# Substitutions in a nanobody against a sigma-70 region 4 protein

Target, an RNA polymerase sigma-70 region 4 domain-containing protein: MDGKRKINEIKWLLNKRLYTRSRAETGNPELIIDNIDIERAIKDADLTTEERETLRVHYDIVGGDSVKGGPLASQFETSRIVGLSQQTVSYRLKSAHRKIADVYFREEVGV

Starting nanobody binder (numbered sequentially, not by an antibody scheme): DVQLVESGGGLVQPGGSLRLSCAASESFISYFGMAWYRQGPGEQRELVAVISKGGETLYADSVKGRFTISRDNAKNMVYLLMSNLRPEDTAVYYCNRRRTPPWGQGTQVTVSS

Here is the predicted structure of the unmutated complex.
């Protein structure tokens, strides 16, 4: 699985995470398990405080890439909330996604 | 594309046991949480059990206490140990990451007296 596909999978899991929380009462075990795995990767990814906050605002407050106007609009809204340039938000998100993917796809030990 | 191969099915009497195996190409299993599904005659494919990458498990109510899902990442394998089998467990069993293609051929489990 190449690096671009790995990043796209992480983005999908992060976007779906908000959807899964809002539908927790329906009890979809596949999505529950996906959330366990992505939450562990986020915890273990050695994100900076700034990366964690930017990631949280983007996915948990703004709603990730599913907002009206698509990914560009969602990054603009994130930048307005955190009070940073769009370029800084984009860089922090790219760094966070890469760190999370490195942990998520490196499960040779402990399982 | 990923290839999924299920095996270990067969004909058993009620109360019997079977162990299903799931293999996948390209170390697919070690990357993801995995699940077993089953499809009985004329029925929709339903979830049986899931296991996270870290080994956390969830089961459908109908199989709790009778089935055990497990994984061996070194062998790129997932298993389903089925105990105390009932006629209603009769189905084709499939492994997958999610309830979407691709699907393997499945393995037939038939429980009859």
């Amino acid at each position: 699985m190449d690096g671009k596909r790995k990043i796209n999978e992480i983005k999908w899991l992060l976007n779906k995470r908000l959807y899964t929380r809002s539908r927790a009462e329906t009890g979809n075990p596949e999505l529950i398990i996906d959330n366990i795995d992505i939450e562990r990767a986020i915890k273990d990814a050695d994100l900076t405080t700034e990366e964690r906050e930017t990631l949280r605002v983007h996915y948990d407050i703004v709603g990730g890439d599913s907002v009206k106007g698509g990914p560009l609009a969602s990054q603009f809204e994130t930048s307005r909330i955190v009070g940073l340039s769009q370029q800084t938000v984009s860089y922090r998100l790219k760094s966070a996604h890469r760190k999370i993917a490195d942990v998520y796809f490196r499960e040779e030990v402990g399982v | 594309d990923v290839q999924l191969v299920e095996s270990g099915g067969g004909l058993v009497q009620p109360g019997g046991s079977l162990r299903l195996s799931c293999a996948a190409s390209e170390s697919f299993i070690s990357y993801f949480g995995m699940a077993w599904y089953r499809q009985g005659p004329g029925e929709q494919r339903e979830l049986v059990a899931v296991i996270s990458k870290g080994g956390e498990t969830l089961y459908a109510d109908s199989v709790k206490g009778r089935f055990t899902i497990s994984r061996d990442n070194a062998k790129n394998m997932v298993y389903l140990l089925m105990s105390n089998l009932r006629p209603e467990d009769t189905a084709v069993y499939y492994c997958n990451r999610r309830r979407t293609p691709p699907w393997g051929q499945g393995t037939q489990v038939t429980v009859s007296s």

All structures and binding effects here come from computer prediction, not laboratory measurement.

## Trial 1: G54K and L58Y

Q: Are G54K and L58Y a predicted gain or loss against the parent, the best design so far?

A: Seemingly a loss. In the binder's CDR2 loop, K54 adds a salt bridge to target E108 but nears the like-charged R106. Y58 trades leucine's packing on target P29 and I33 for I36. Either change could be responsible.

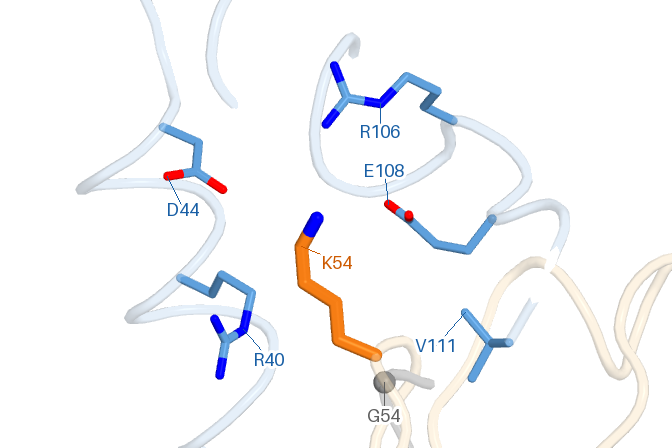
G54K near target R40, R106 and E108, with the old side chain gray, the new orange and target residues blue. The close-ups each come from a single predicted structure, whose polar contacts are dashed; the discussion ignores those that don't recur across predictions.

## Trial 2: F32E and G54K

Q: Would F32E with G54K strengthen the modelled grip?

A: No, it weakens greatly, and no reliable binding arrangement emerges. F32, in CDR1, normally rests against target M1, E9, Y104 and F105. Glutamate probably suits this largely greasy patch poorly, though K54 may contribute.

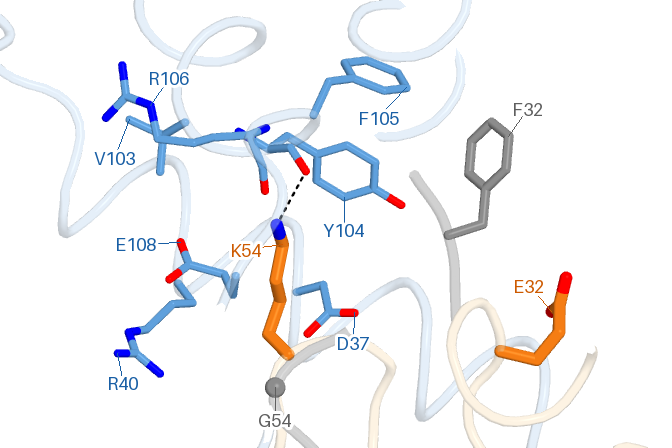
F32E and G54K near target D37, Y104 and F105.

## Trial 3: E56N and R97K

Q: How does E56N with R97K stack up against the parent?

A: Behind it in predicted binding. CDR2's E56 pairs with target R40, and CDR3's R97 with target E9. Neither replacement keeps its salt bridge, although lysine retains the charge, suggesting that arginine's reach matters.

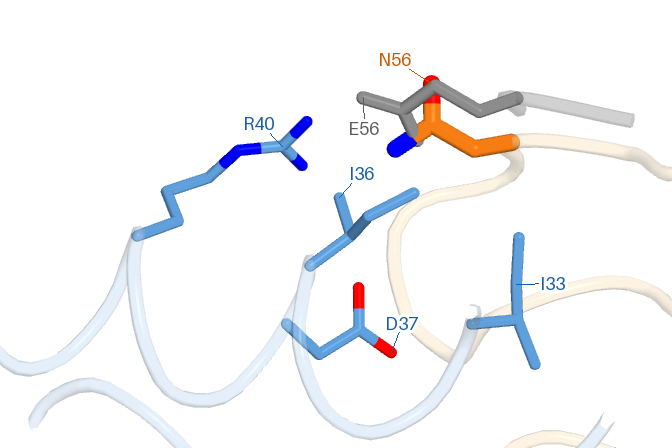
E56N near target I36, D37 and R40.

## Trial 4: L58G and R99Q

Q: Would dropping L58G with R99Q mean missing a better binder?

A: No, predicted binding declines. Glycine gives up leucine's hydrophobic contact with target P29, I32 and I33, while neutral glutamine in CDR3 loses the salt bridge to target E30. Both losses plausibly count.

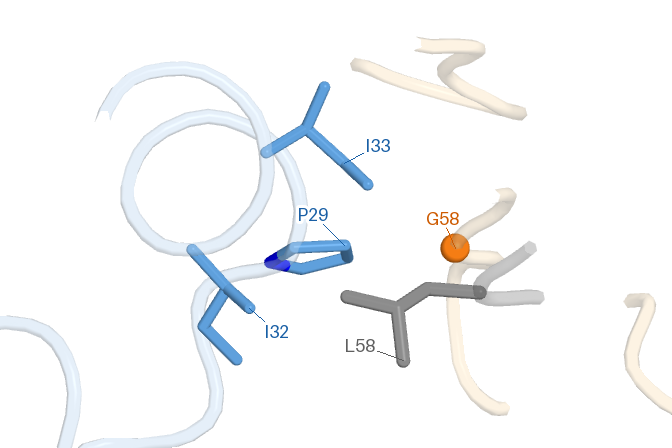
L58G near target P29, I32 and I33.

## Trial 5: F32L

Q: Up, down or flat: predicted binding after F32L?

A: Down. Leucine still meets target F105 but loses M1, E9 and Y104. Hydrophobicity alone seems insufficient without the broad aromatic ring.

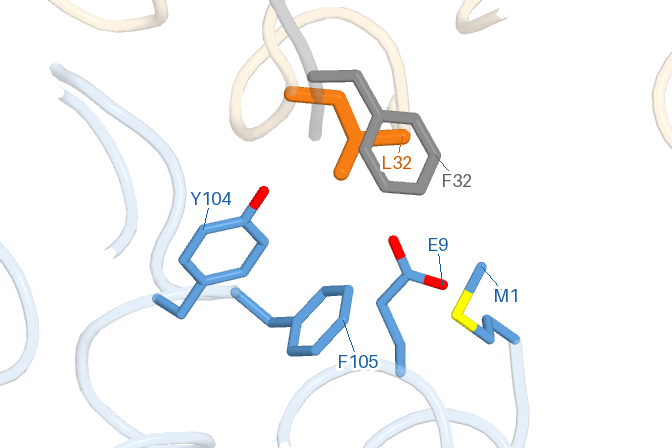
F32L near target M1, E9, Y104 and F105.

## Trial 6: G33R and S52G

Q: Are G33R and S52G a predicted gain or loss?

A: Seemingly a gain, and this becomes the parent. Where CDR1's glycine offered almost nothing, R33 lies against target I33 and forms salt bridges with E30 and D34, complementing an acidic helix face. In CDR2, G52 loses serine's contact with target I33. This trial cannot separate their effects.

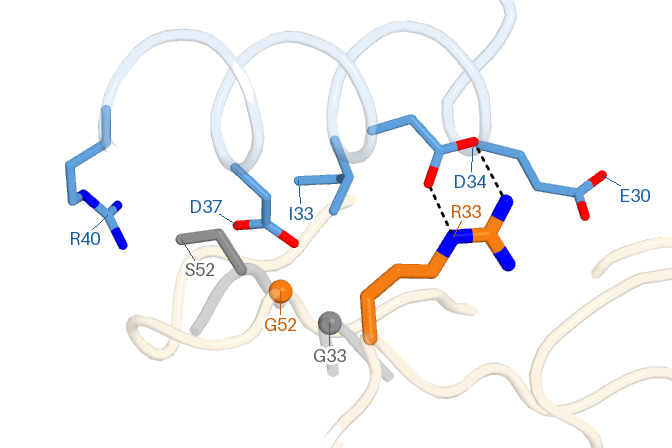
G33R and S52G near target E30, I33 and D34.

## Trial 7: Y31E and L58T

Q: Would Y31E with L58T strengthen the modelled grip?

A: No, it stays roughly level, and the parent is kept. In CDR1, E31 gives up tyrosine's packing against target M1 and F105. T58 loses target I32 but hydrogen-bonds to the P29 backbone, perhaps compensating.

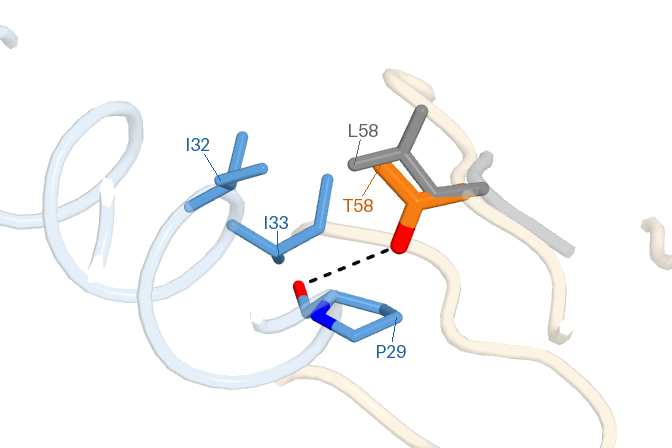
L58T near target P29, I32 and I33.

## Trial 8: R33A

Q: How does R33A stack up against the parent?

A: Behind it in predicted binding. Alanine cannot make the salt bridges to target E30 and D34. This lone change supports arginine as the useful substitution in trial 6.

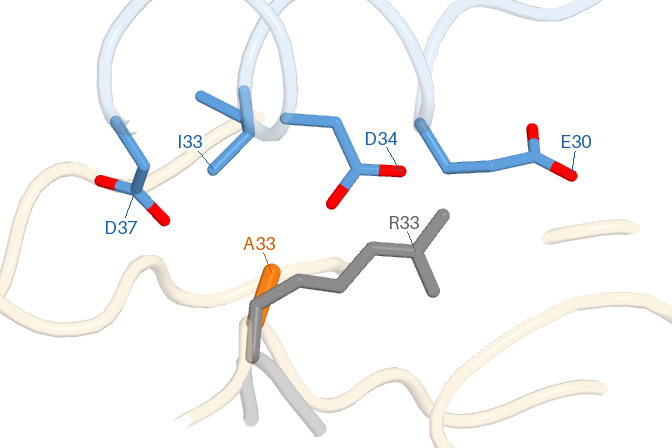
R33A near target E30, I33 and D34.

## Trial 9: K53M and R98W

Q: Would dropping K53M with R98W mean missing a better binder?

A: No, predicted binding collapses, with no dependable placement on the target. In the parent, CDR2's K53 hydrogen-bonds with target D37 and the Y104 backbone, while CDR3's R98 pairs with E9 and leans on W12. Removing both positive charges probably suits this acidic surface badly.

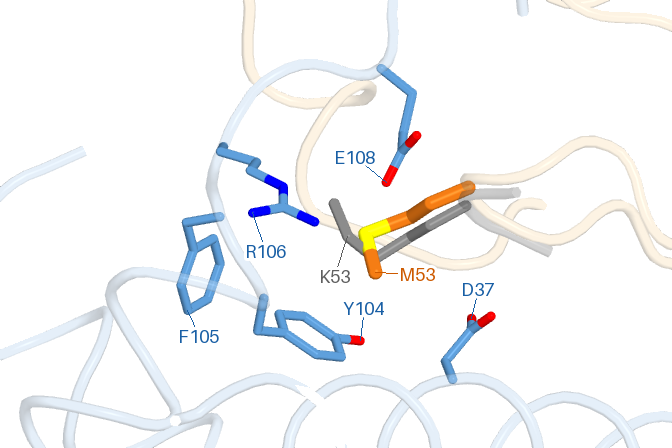
K53M, overlaid on the parent's pose, near target D37 and Y104.

## Trial 10: E56I and L58M

Q: Up, down or flat: predicted binding after E56I and L58M?

A: Up, making this the parent. I56 sacrifices the salt bridge to target R40, but removes a negative charge beside D37 and covers I33 as well as I36. M58 keeps leucine's partners. Better hydrophobic coverage may explain the gain, though neither substitution is tested alone.

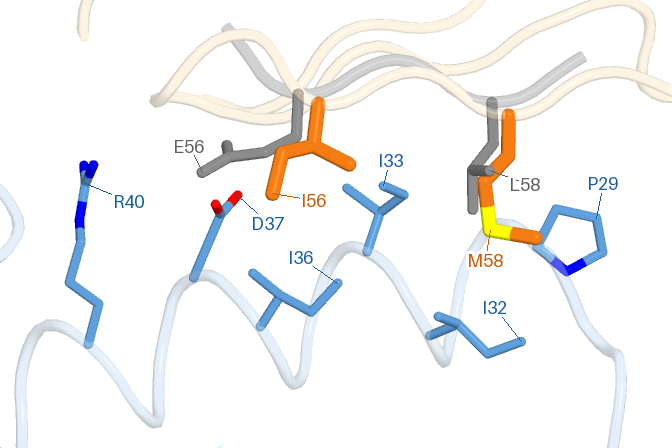
E56I and L58M near target P29, I32, I33 and I36.

## Trial 11: V50M

Q: Is V50M a predicted gain or loss?

A: Seemingly a large loss. Like valine, this CDR2 methionine touches target P29 and I33, but it also reaches E30. That target residue loses its salt bridge with binder R33 and its packing with framework Y37 and L47, suggesting crowding.

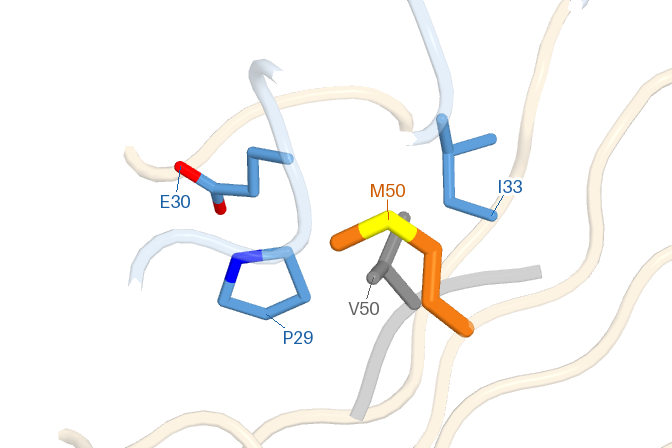
V50M near target P29, E30 and I33.

## Trial 12: G52S

Q: Would G52S strengthen the modelled grip?

A: Yes, and the variant becomes the parent. The restored serine meets target I33 again. Binder S30 gains hydrogen bonds to target E107 and the E108 backbone, although some packing elsewhere is lost. Serine may steady the loops, being less flexible than glycine.

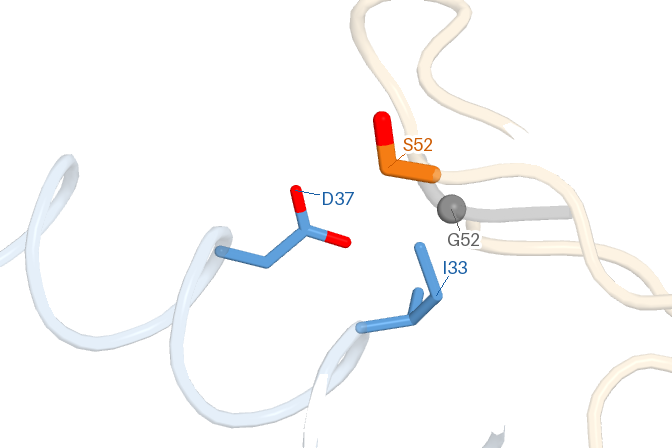
G52S near target I33 and D37.

## Trial 13: R99Q

Q: How does R99Q stack up against the parent?

A: Behind it in predicted binding. The salt bridge to target E30 disappears and glutamine finds no lasting partner. Binder R33 apparently cannot make up for that charge.

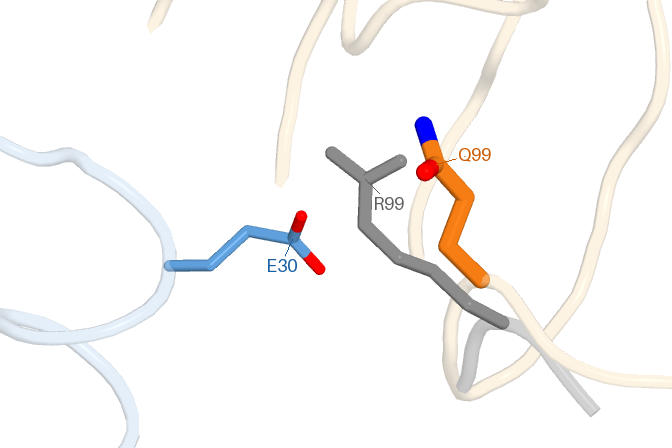
R99Q near target E30.

## Trial 14: K53R and M58K

Q: Would dropping K53R with M58K mean missing a better binder?

A: No, predicted binding falls sharply. R53 gains a salt bridge to target E108 but loses D37. K58 brings charge to a hydrophobic patch and loses target I32. Binder S30 also releases target E107 and E108, so several causes are possible.

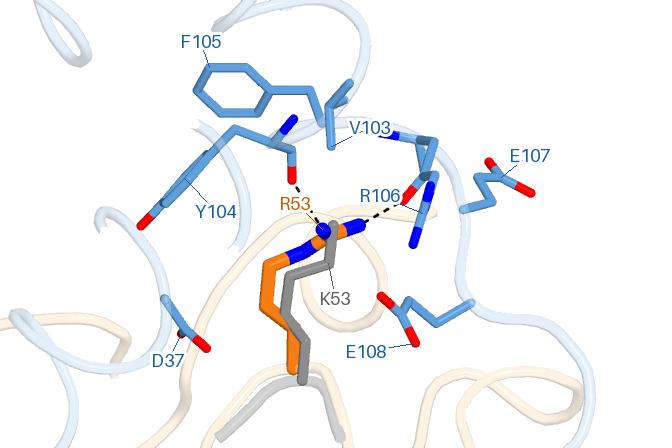
K53R near target D37, Y104 and E108.

## Trial 15: V50R and R98L

Q: Up, down or flat: predicted binding after V50R and R98L?

A: Far down, with no credible bound arrangement. Arginine is probably too bulky for valine's place against target P29 and I33. Leucine cannot reproduce R98's salt bridges to target E9 and D34 or its hydrogen bond to Y104.

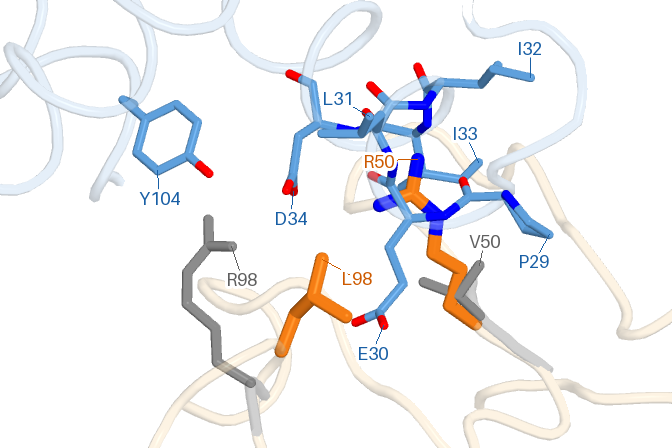
V50R and R98L, overlaid on the parent's pose, near target P29, I33 and D34.

## Trial 16: R33G and M58L

Q: Are R33G and M58L a predicted gain or loss?

A: Seemingly a large loss. L58 keeps methionine's partners, whereas G33 forfeits the salt bridges to target E30 and D34, and binder S30 loses its hydrogen bonds. Given trial 8, the missing arginine is the likelier cause.

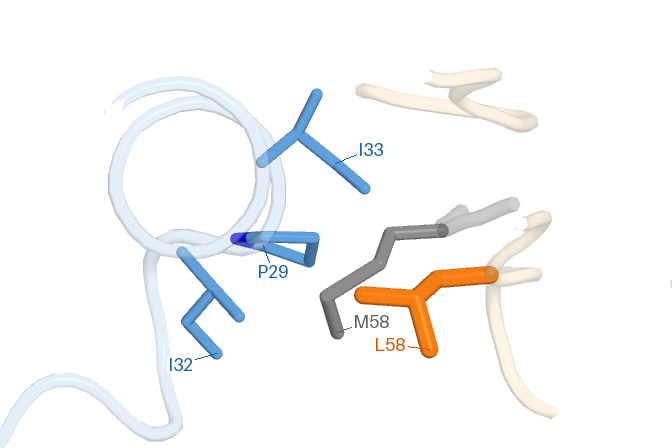
M58L near target P29, I32 and I33.

## Trial 17: F32R

Q: Would F32R strengthen the modelled grip?

A: No, it weakens greatly. Arginine loses target F105 and only grazes M1, while binder Y31 and R98 lose hydrogen bonds to target E107 and Y104. Again, the aromatic ring appears important.

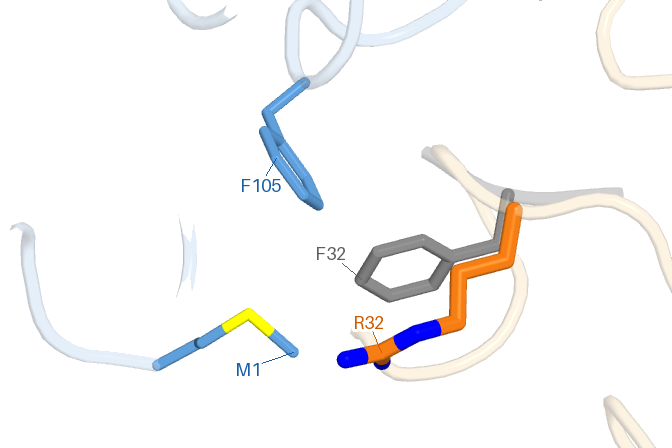
F32R near target M1 and F105.

## Trial 18: Y31Q and K53R

Q: How does Y31Q with K53R stack up against the parent?

A: Far behind in predicted binding. Q31 abandons tyrosine's contact with target R106 and hydrogen bond to E107. R53 keeps target D37 and pairs with E108, but binder S30 loses its backbone bond there. Both K53R variants disturb S30, hinting that arginine unsettles this loop contact.

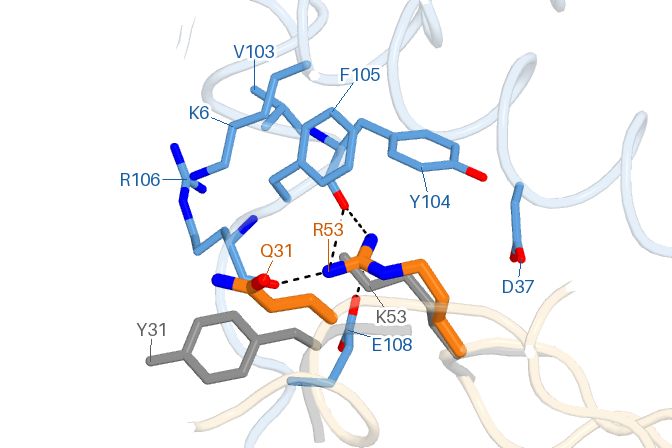
Y31Q and K53R near target D37, R106 and E108.

## Trial 19: R33T and V50I

Q: Would dropping R33T with V50I mean missing a better binder?

A: No, predicted binding falls steeply. T33 touches target I33 but cannot form salt bridges with E30 and D34. I50 extends to target E30, as methionine did, and binder S30 loses its hydrogen bonds. Lost charge and added bulk may both contribute.

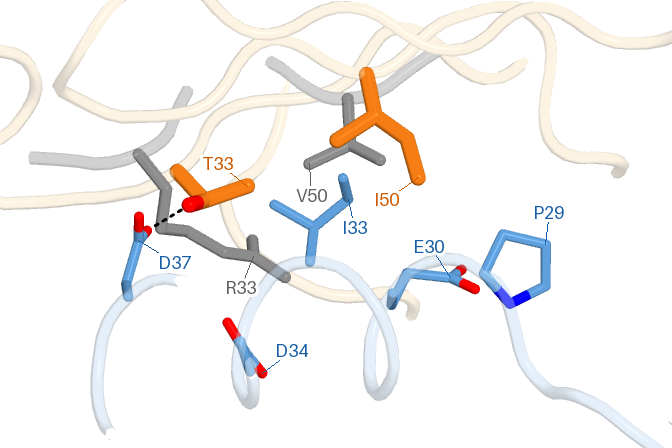
R33T and V50I near target P29, E30, I33 and D34.

## What this target wants from a binder

The best design carries G33R, E56I and L58M, with serine restored at 52, and is predicted to bind far better than the start.

Final sequence: DVQLVESGGGLVQPGGSLRLSCAASESFISYFRMAWYRQGPGEQRELVAVISKGGITMYADSVKGRFTISRDNAKNMVYLLMSNLRPEDTAVYYCNRRRTPPWGQGTQVTVSS

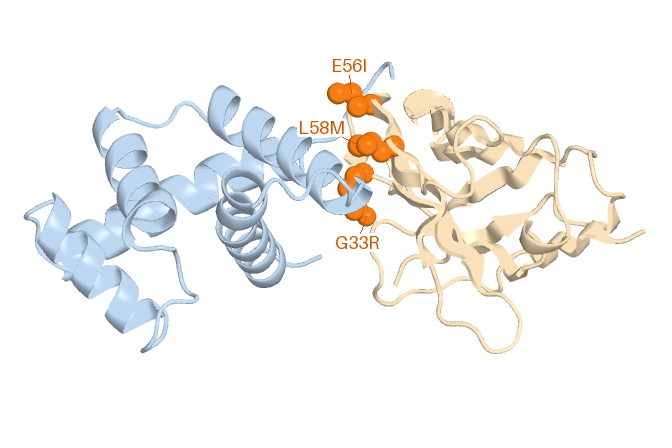
The final complex, with the target pale blue, the binder pale orange and changed side chains as orange spheres.

The predictions favor positive charge facing the target's acidic helices. Binder R33 pairs with target E30 and D34, R99 with E30, R97 with E9, and R98 with E9 and D34. Single substitutions support R33 and R99 directly.

They also favor hydrophobic cover for target P29, I32, I33 and I36, supplied by a compact V50 with I56 and M58, and serine over glycine at neighboring position 52. Binder F32 supplies an aromatic ring for target M1 and F105, while S30, Y31 and K53 hydrogen-bond to the target's C-terminal loop.

The models suggest avoiding extra bulk at binder position 50, replacement of F32, and removal of the interface arginines. Arginine at 53 and lysine at 54 or 58 also fare poorly, though only in paired substitutions. Positive charge seems to help only where it fits without displacing existing contacts.